# Editing an antibody Fv against Sfri_1738

The target was the YcgL domain-containing protein Sfri_1738 from Shewanella frigidimarina.

Target sequence: MICAVYKSGRRADTYLFVKKRDVFDDVPEPLMEMFGSKTLVMIVPLSKRDHLGIADIDKVKVALVEQGYYLQIPPPQINLLEQHKQELAFKK

Starting Fv, numbered sequentially along each chain: VH: EVQLVQSGAEVKKPGSSVKVSCKASGYTFTYDYMHWVRQAPGQGLEWIGEIDPRSGKTNYNQKFKDRATLTVDKSTSTAYMELSSLRSEDTAVYYCAREGFFTPDGGALNIWGQGTLVTVSS VL: DIQMTQSPSSVSASVGDRVTITCKASQGIDKFVAWYQQKPGKSPKLLIYAYSLRASGVPSRFSDSGSGTDFTLTISSLQPEDFATYFCQQTLDVSYTFGGGTKVEIK

Computed backbone of the complex, before any changes:
């Protein structure tokens, strides 16, 4: 199984996986509007590895079969940690 | 700015080991695989192996799997390649290279370190 | 492991020439090939990766073609800065095998 990966133009570090290049029929319209412009960044063989960076390939495969897409967003709550680190550095 | 900065050149005797470091900056170290590739003088590129910095899981070229050890230190965003039982044939420039997945140019070695010359001489 | 056989080992060409470099995989790899440029004393630089995607900042004169086992890198109009050695790499599986390289010399 291969898939196409697109980078969001509107949302930082946000990626959309679809089953075929240039085919977005299964992606909800509100998600496509939130995503904005989309740039193809890679075509991926899903049998190669267990993970693509932080993305679990088994979860990607399940999402592609069950809903036709997989949305990878930045890890939640890392911004709170980074804000705390910035505040500590700033007070010095 | 994404950078991979490697440790300095090394001169080693046959039978010893070398450990080359590769410090990453400008991206989240655990998101992308780190690869090691070597190039003997006047020769082509030879893949040594890869490591997933998140899990520490490795895959090696069969030629090196008994002598090469890839590790990472997540706290310093640094990858390491150790090669043991050195021989004169191991004289080469050793590169670290990032395989990016959440960047443009994903699925290939899109950022390379400057290279580390390792010379094995008696 | 998947072997990559690259040819020719070297080529001499003039500025403006069309240059082609070939790679053959020992088994089918779909379109999972990457191409790298390496100038003397420098690290390799990614040119093209899987499914003919061009890396950021790479001039349009660089392109590739092929599927299955036979792949070609083309430089449509050779420039003085294209003097380098070029490598293919299979990226289908985790053996990541490189071709032997092709040195392009400006005549």
């Amino acid at each position: 199984m291969i898939c196409a990966v697109y980078k969001s133009g509107r949302r930082a570090d946000t990626y959309l996986f679809v089953k075929k290049r240039d085919v977005f029929d299964d992606v909800p319209e509100p998600l496509m509007e939130m995503f904005g412009s989309k740039t193809l960044v890679m075509i991926v063989p899903l049998s190669k590895r267990d993970h693509l960076g932080i993305a679990d390939i088994d979860k990607v495969k399940v999402a592609l079969v069950e809903q036709g897409y997989y949305l990878q967003i930045p890890p939640p709550q890392i911004n709170l940690l980074e804000q705390h680190k910035q505040e500590l550095a700033f007070k010095k | 700015e994404v950078q991979l900065v490697q440790s300095g050149a090394e001169v080693k005797k046959p039978g010893s080991s070398v450990k080359v470091s590769c410090k990453a900056s400008g991206y989240t170290f655990t998101y992308d695989y780190m690869h090691w590739v070597r190039q003997a003088p006047g020769q082509g590129l030879e893949w040594i192996g890869e490591i997933d910095p998140r899990s520490g899981k490795t895959n090696y070229n069969q030629k090196f799997k008994d002598r090469a050890t890839l590790t990472v230190d997540k706290s310093t965003s640094t990858a390491y390649m150790e090669l043991s039982s050195l021989r004169s044939e191991d004289t080469a420039v050793y590169y670290c290279a990032r395989e990016g997945f959440f960047t443009p140019d994903g699925g290939a070695l899109n950022i390379w370190g400057q290279g580390t010359l390792v010379t094995v001489s008696s | 492991d998947i072997q990559m056989t690259q040819s020719p080992s070297s080529v001499s060409a003039s500025v403006g020439d069309r240059v082609t470099i070939t790679c053959k995989a020992s088994q089918g790899i779909d379109k999972f090939v990457a191409w790298y440029q390496q100038k003397p004393g420098k690290s390799p630089k990614l040119l093209i990766y899987a499914y003919s995607l061009r890396a950021s900042g790479v001039p349009s004169r660089f392109s590739d073609s092929g599927s299955g086992t036979d792949f070609t890198l083309t430089i449509s109009s050779l420039q003085p800065e294209d003097f380098a050695t070029y490598f293919c790499q299979q990226t289908l599986d985790v053996s990541y095998t490189f071709g032997g390289g092709t040195k392009v010399e400006i005549k």

All structures and outcomes here were predicted by computation, and none was tested experimentally.

## Heavy Tyr33 to Gln

In the starting design, which served as the template, heavy Tyr33 of CDR-H1 lay against target Arg49. In a word, the predicted effect of changing it to Gln was neutral. Gln still rested on the arginine, suggesting that this contact did not require a ring. The template was kept.

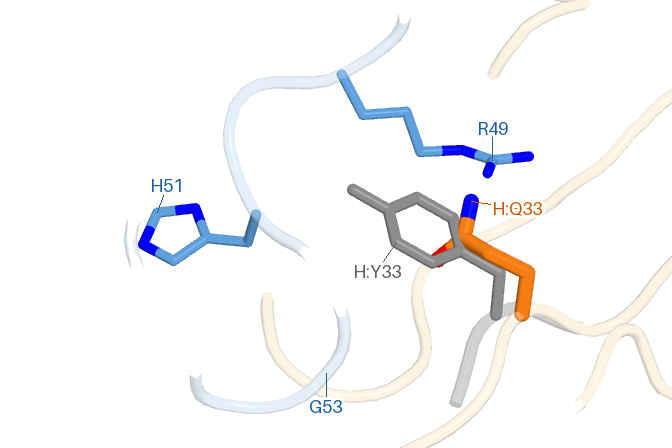
Heavy Tyr33 to Gln near target Arg49, His51 and Gly53, with the old side chain gray, the new one orange and target residues blue. Here and below, any dashes link polar atoms that lie close in one sampled model; the text goes by what most predictions agree on, which may be fewer bonds.

## Heavy Pro104 to Val

Heavy Pro104 in CDR-H3, which only grazed target Val41, became Val. As a result, a little predicted affinity was lost. Val reached target Lys7, but the loop may have missed the rigidity of proline. The edit was dropped.

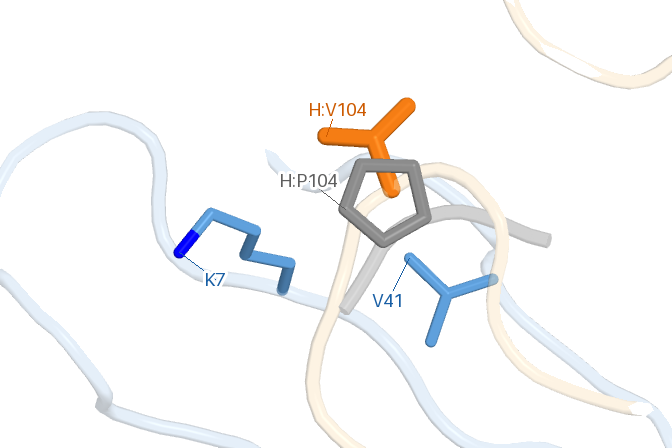
Heavy Pro104 to Val, with target Lys7 and Val41.

## Heavy Tyr31 to Phe, heavy Phe101 to Glu and light Tyr96 to Asp

Heavy Tyr31, touching target Ile54 and Pro75, became Phe. Heavy Phe101, against target Met42, Arg49 and Leu52, became Glu. Light Tyr96, hydrogen-bonded to target Lys48 and Arg49, became Asp. The mutant showed slightly poorer predicted binding and was set aside.

Heavy Phe31 met target Gly53 and Ile54, while heavy Glu101 kept target Leu52 and bonded to the neighboring Gly53 backbone. Light Asp96 formed a salt bridge with target Lys48 as heavy Glu99 lost its own. Reduced packing may have outweighed the new polar contacts, although no edit could be singled out.

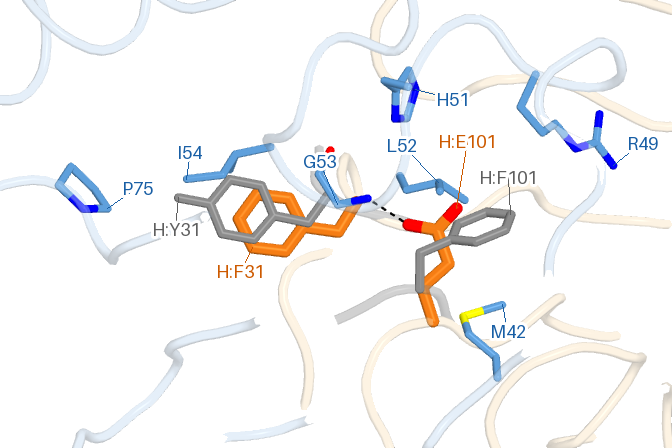
Heavy Phe101 to Glu and Tyr31 to Phe, with target Met42, Arg49, Leu52, Gly53, Ile54 and Pro75.

## Light Tyr51 to Val

Light Tyr51 in CDR-L2, which leaned on target Ile43, was replaced by Val. Compared with the template, the mutant was predicted to bind far more weakly, and it was discarded. It could not be placed reliably on the target, so its contacts were unknown. Possibly the short, branched side chain could not cover the surface that the ring had.

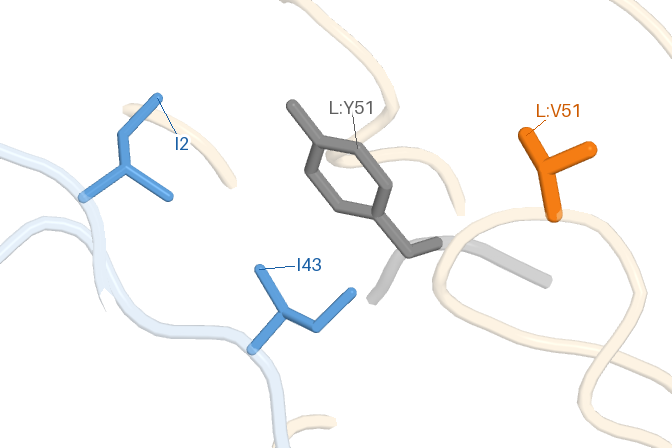
Light Tyr51 to Val, with target Ile2 and Ile43.

## Heavy Gly106 to Ile

Heavy Gly106 in CDR-H3, in faint contact with target Val41 and Met42, became Ile. With this edit, predicted affinity rose, and the mutant became the template.

Ile settled against target Tyr15 and Val41, and heavy Tyr31 and Tyr33 gained contacts with target Gly53 and His51, respectively. Heavy Glu99 lost its bridge to target Lys48, and heavy Phe102 gave up some contacts. Added nonpolar packing plausibly helped in this setting, though the wider rearrangement could have mattered as much.

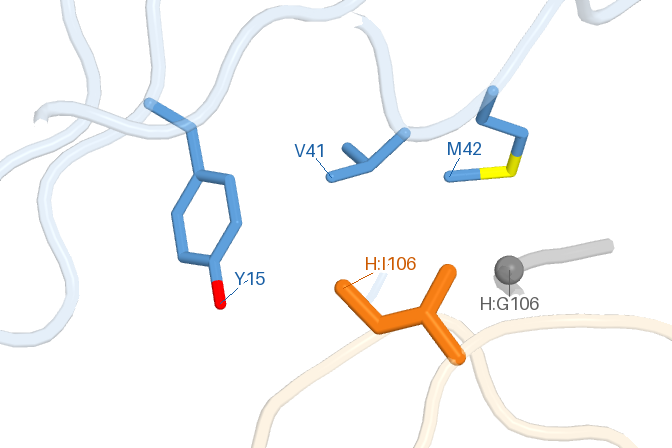
Heavy Gly106 to Ile, with target Tyr15, Val41 and Met42.

## Light Tyr96 to Trp

Light Tyr96 in CDR-L3, the hydrogen-bond partner of target Lys48 and Arg49, was enlarged to Trp. In brief, the prediction was slightly worse, and Tyr stayed. Trp still lay along the lysine but made neither bond, probably because it lacked a hydroxyl to accept them.

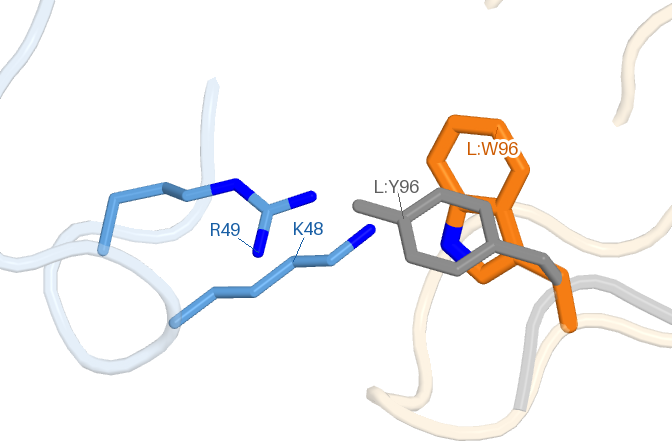
Light Tyr96 to Trp, with target Lys48 and Arg49.

## Heavy Arg54 to Ile, light Asp30 to Lys and light Tyr51 to Met

Heavy Arg54, resting on target His51, became Ile. Light Asp30, brushing target Ile2, became Lys, and light Tyr51, against target Ile43, became Met. These edits resulted in a large loss of predicted affinity and were dropped. No dependable complex emerged to explain why. The earlier Val mutant cast suspicion on removing light Tyr51, but the other edits could also have contributed.

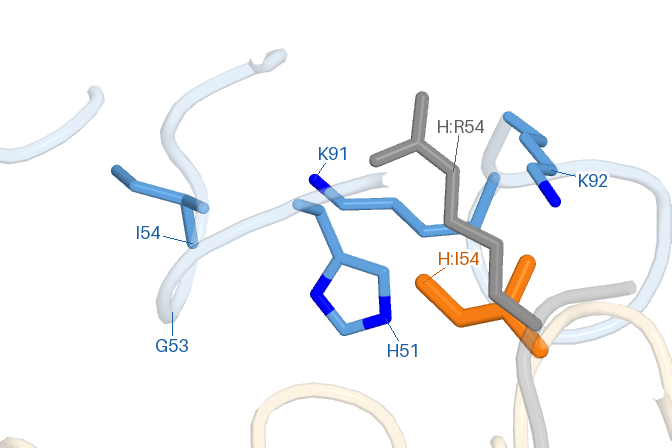
Heavy Arg54 to Ile, with target His51, Gly53, Ile54, Lys91 and Lys92.

## Heavy Thr103 to Tyr

Heavy Thr103 in CDR-H3, hydrogen-bonded to target Asp13, became Tyr. This mutant showed poorer modelled binding and was not kept. Tyr only skimmed target Asp13 and Tyr15, and heavy Lys57 lost its salt bridge to target Asp50. The hydrogen bond was gone too, but the larger problem may have been fitting a bulky ring into the loop.

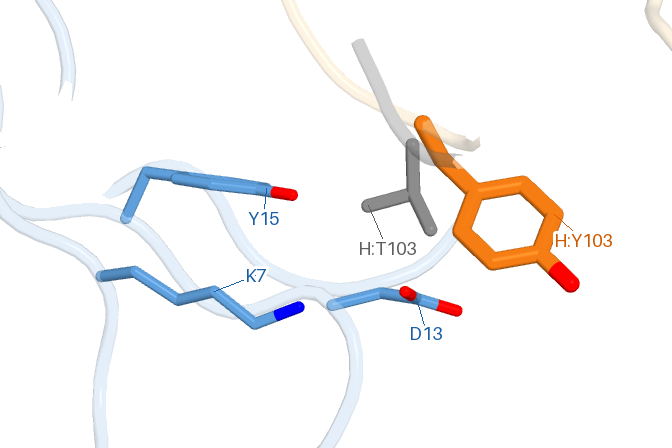
Heavy Thr103 to Tyr, with target Lys7, Asp13 and Tyr15.

## Light Phe32 to Trp

Light Phe32 in CDR-L1, covering target Ile2, Ile43 and Pro45, became Trp. Set against the template, the mutant was expected to bind more weakly, so Phe remained. Trp traded target Ile2 for Val44, and heavy Lys57 again parted from target Asp50. The larger ring perhaps shifted how the Fv sat on this hydrophobic patch.

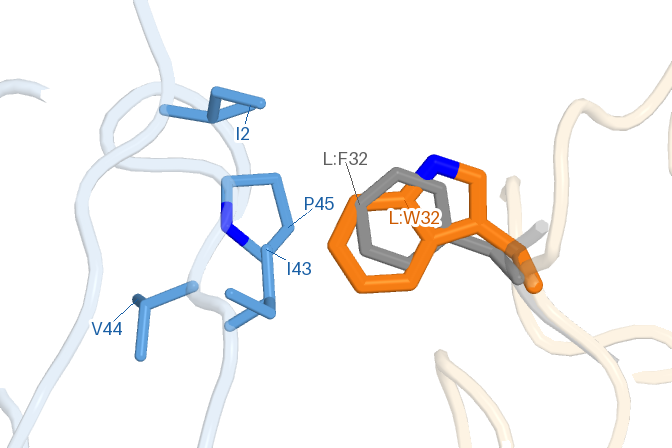
Light Phe32 to Trp, with target Ile2, Ile43, Val44 and Pro45.

## Light Asp30 to Phe

Light Asp30 in CDR-L1, scarcely touching target Ile2, became Phe. With this edit, computed affinity fell slightly, and the template stood. The ring found no lasting partner, and the bridge from heavy Lys57 to target Asp50 disappeared. A hydrophobic group at this edge apparently had little to bury itself against.

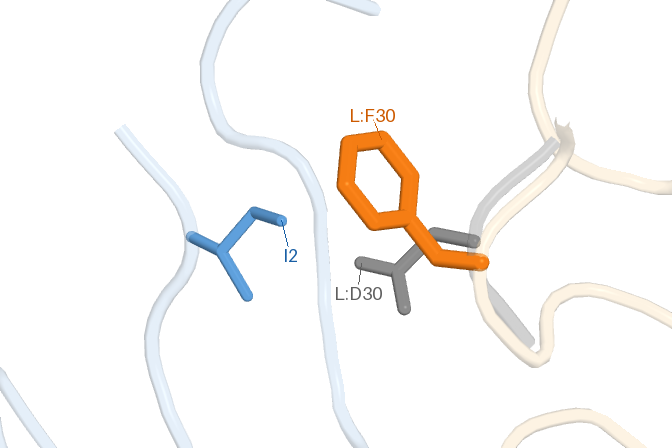
Light Asp30 to Phe, with target Ile2.

## Heavy Glu50 to Asp

Heavy Glu50 in CDR-H2, salt-bridged to target Arg49, was shortened to Asp. Summed up in a word, predicted binding was better. The mutant, also carrying heavy Ile106, became the template.

Asp preserved the bridge, while heavy Tyr33 gained hydrogen bonds to the backbone and side chain of target His51, and heavy Phe102 regained target Leu52. Holding the same charge on a shorter side chain probably let this target loop seat more favorably.

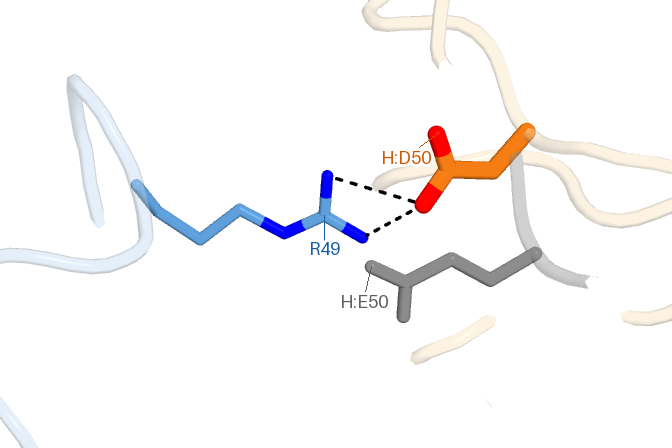
Heavy Glu50 to Asp, with target Arg49.

## Heavy Tyr31 to Asp, heavy Phe102 to Leu and light Thr91 to Asp

Heavy Tyr31, against target Gly53 and Ile54, became Asp. Heavy Phe102, among target Tyr15, Phe17, Leu52 and Gly53, became Leu. Light Thr91, whose backbone bonded to target Lys48, became Asp. As a result, predicted affinity was neither appreciably gained nor lost, and the template was retained.

Heavy Asp31 lost target Ile54 but kept a backbone bond to target Gly53, and heavy Leu102 preserved most of the ring's contacts. Light Asp91 and heavy Glu99 both gained salt bridges to target Lys48. Better charge pairing may have offset thinner packing.

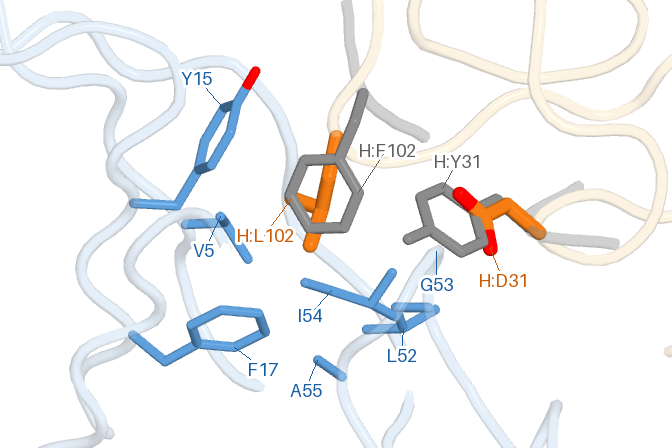
Heavy Phe102 to Leu and Tyr31 to Asp, with target Tyr15, Phe17, Leu52, Gly53 and Ile54.

## Heavy Asp32 to Ser, Phe102 to Leu and Ile106 to Gly

Heavy Asp32, without a consistent target partner, became Ser. Heavy Phe102, in its hydrophobic site, became Leu, and heavy Ile106, against target Val41, returned to Gly. The mutant showed poorer predicted binding and was set aside.

Ser remained unengaged, Leu held target Tyr15, Phe17 and Leu52, and Gly made only glancing contact. Heavy Tyr33 lost its hydrogen bonds to target His51, which may explain the decline, though the responsible edit was not isolated.

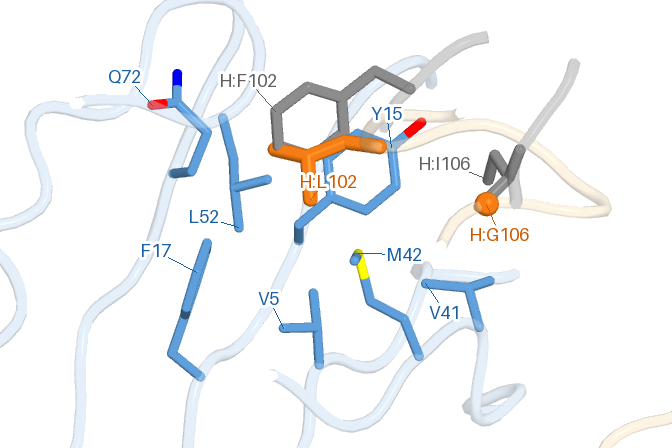
Heavy Phe102 to Leu and Ile106 to Gly, with target Tyr15, Phe17, Val41, Met42 and Leu52.

## Heavy Ile106 to Gly

Heavy Ile106, resting on target Val41, was now returned to Gly by itself. Mutant and template were predicted to bind about equally, and Ile was kept. Gly hardly reached target Val41 and Met42, but heavy Phe101 picked up target Val5 and Gly53. The earlier advantage of Ile therefore seemed to depend on context, having faded once heavy Asp50 was present.

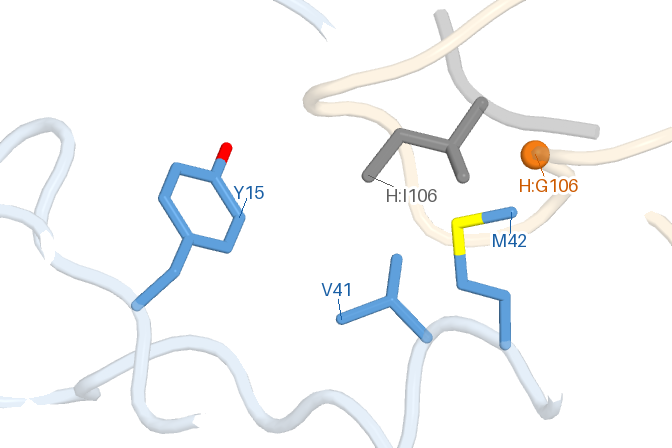
Heavy Ile106 to Gly, with target Tyr15, Val41 and Met42.

## Heavy Phe102 to Ser

Heavy Phe102, nestled among target Tyr15, Phe17, Leu52 and Gly53, became Ser. With this edit, modelled affinity fell, and the template was unchanged. Ser merely grazed target Tyr15 and Gly53, and heavy Tyr33 lost its bonds to target His51. A small polar group probably left the hydrophobic site underfilled.

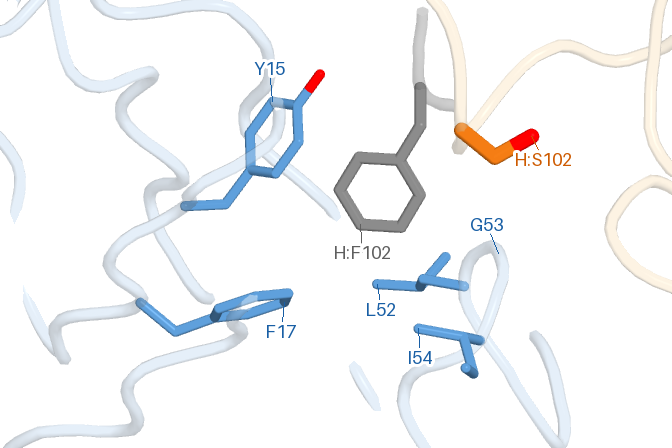
Heavy Phe102 to Ser, with target Tyr15, Phe17, Leu52, Gly53 and Ile54.

## Heavy Thr103 to Ser, heavy Ile106 to Gly and light Thr91 to Asp

Heavy Thr103, bonded to target Asp13, became Ser. Heavy Ile106, against target Val41, became Gly. Light Thr91, bonded through its backbone to target Lys48, became Asp. In short, the prediction was better, and the mutant became the template.

Light Asp91 kept the backbone bond and added a salt bridge to the lysine. Heavy Ser103 and Gly106 touched the target only lightly, but between them heavy Asp105 gained a salt bridge to target Lys7. The new charge pairs were a likely source of the gain. No single edit could be credited, since heavy Gly106 alone had been neutral and the others were never tested separately.

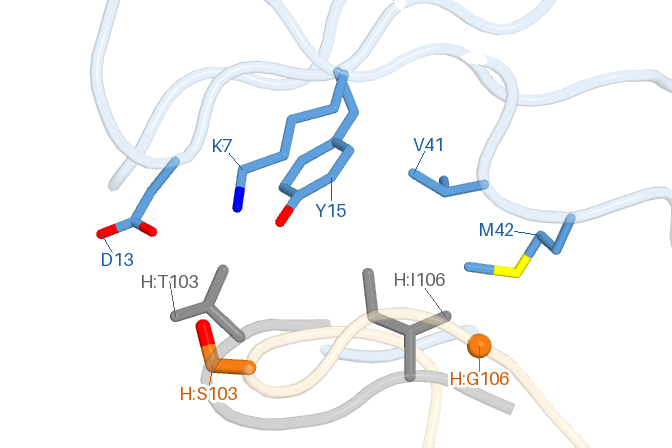
Heavy Ile106 to Gly and Thr103 to Ser, with target Lys7, Asp13, Tyr15, Val41 and Met42.

## The resulting design

The best design carried heavy Glu50 to Asp, heavy Thr103 to Ser and light Thr91 to Asp. Its interface was modelled with confidence, and it was predicted to bind far better than the starting Fv.

Final sequence: VH: EVQLVQSGAEVKKPGSSVKVSCKASGYTFTYDYMHWVRQAPGQGLEWIGDIDPRSGKTNYNQKFKDRATLTVDKSTSTAYMELSSLRSEDTAVYYCAREGFFSPDGGALNIWGQGTLVTVSS VL: DIQMTQSPSSVSASVGDRVTITCKASQGIDKFVAWYQQKPGKSPKLLIYAYSLRASGVPSRFSDSGSGTDFTLTISSLQPEDFATYFCQQDLDVSYTFGGGTKVEIK

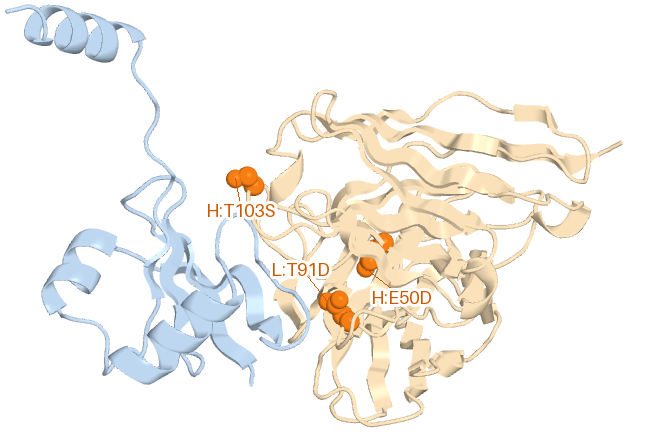
The whole final complex, with the target pale blue, the binder pale orange and the side chains that differ from the start as orange spheres.

## What the target wanted from a binder

The predictions favored acidic partners for target Lys48 and Arg49, supplied by heavy Asp50, heavy Glu99 and light Asp91 and supported by the hydroxyl of light Tyr96. The best design also paired heavy Lys57 with target Asp50, heavy Asp105 with target Lys7, and heavy Tyr33 with target His51.

On the nonpolar surfaces, they favored aromatic rings: light Tyr51 on target Ile43, light Phe32 across target Ile2 and Ile43 to Pro45, and heavy Phe101 and Phe102 around target Tyr15, Met42 and Leu52. Heavy position 103 suited a small side chain, while heavy position 106 could take Gly or Ile, depending on context.

The predictions argued most strongly against replacing light Tyr51. They also disfavored a small polar residue at heavy position 102 and extra bulk at heavy position 103 or light position 32, with milder penalties for added bulk at light positions 30 and 96.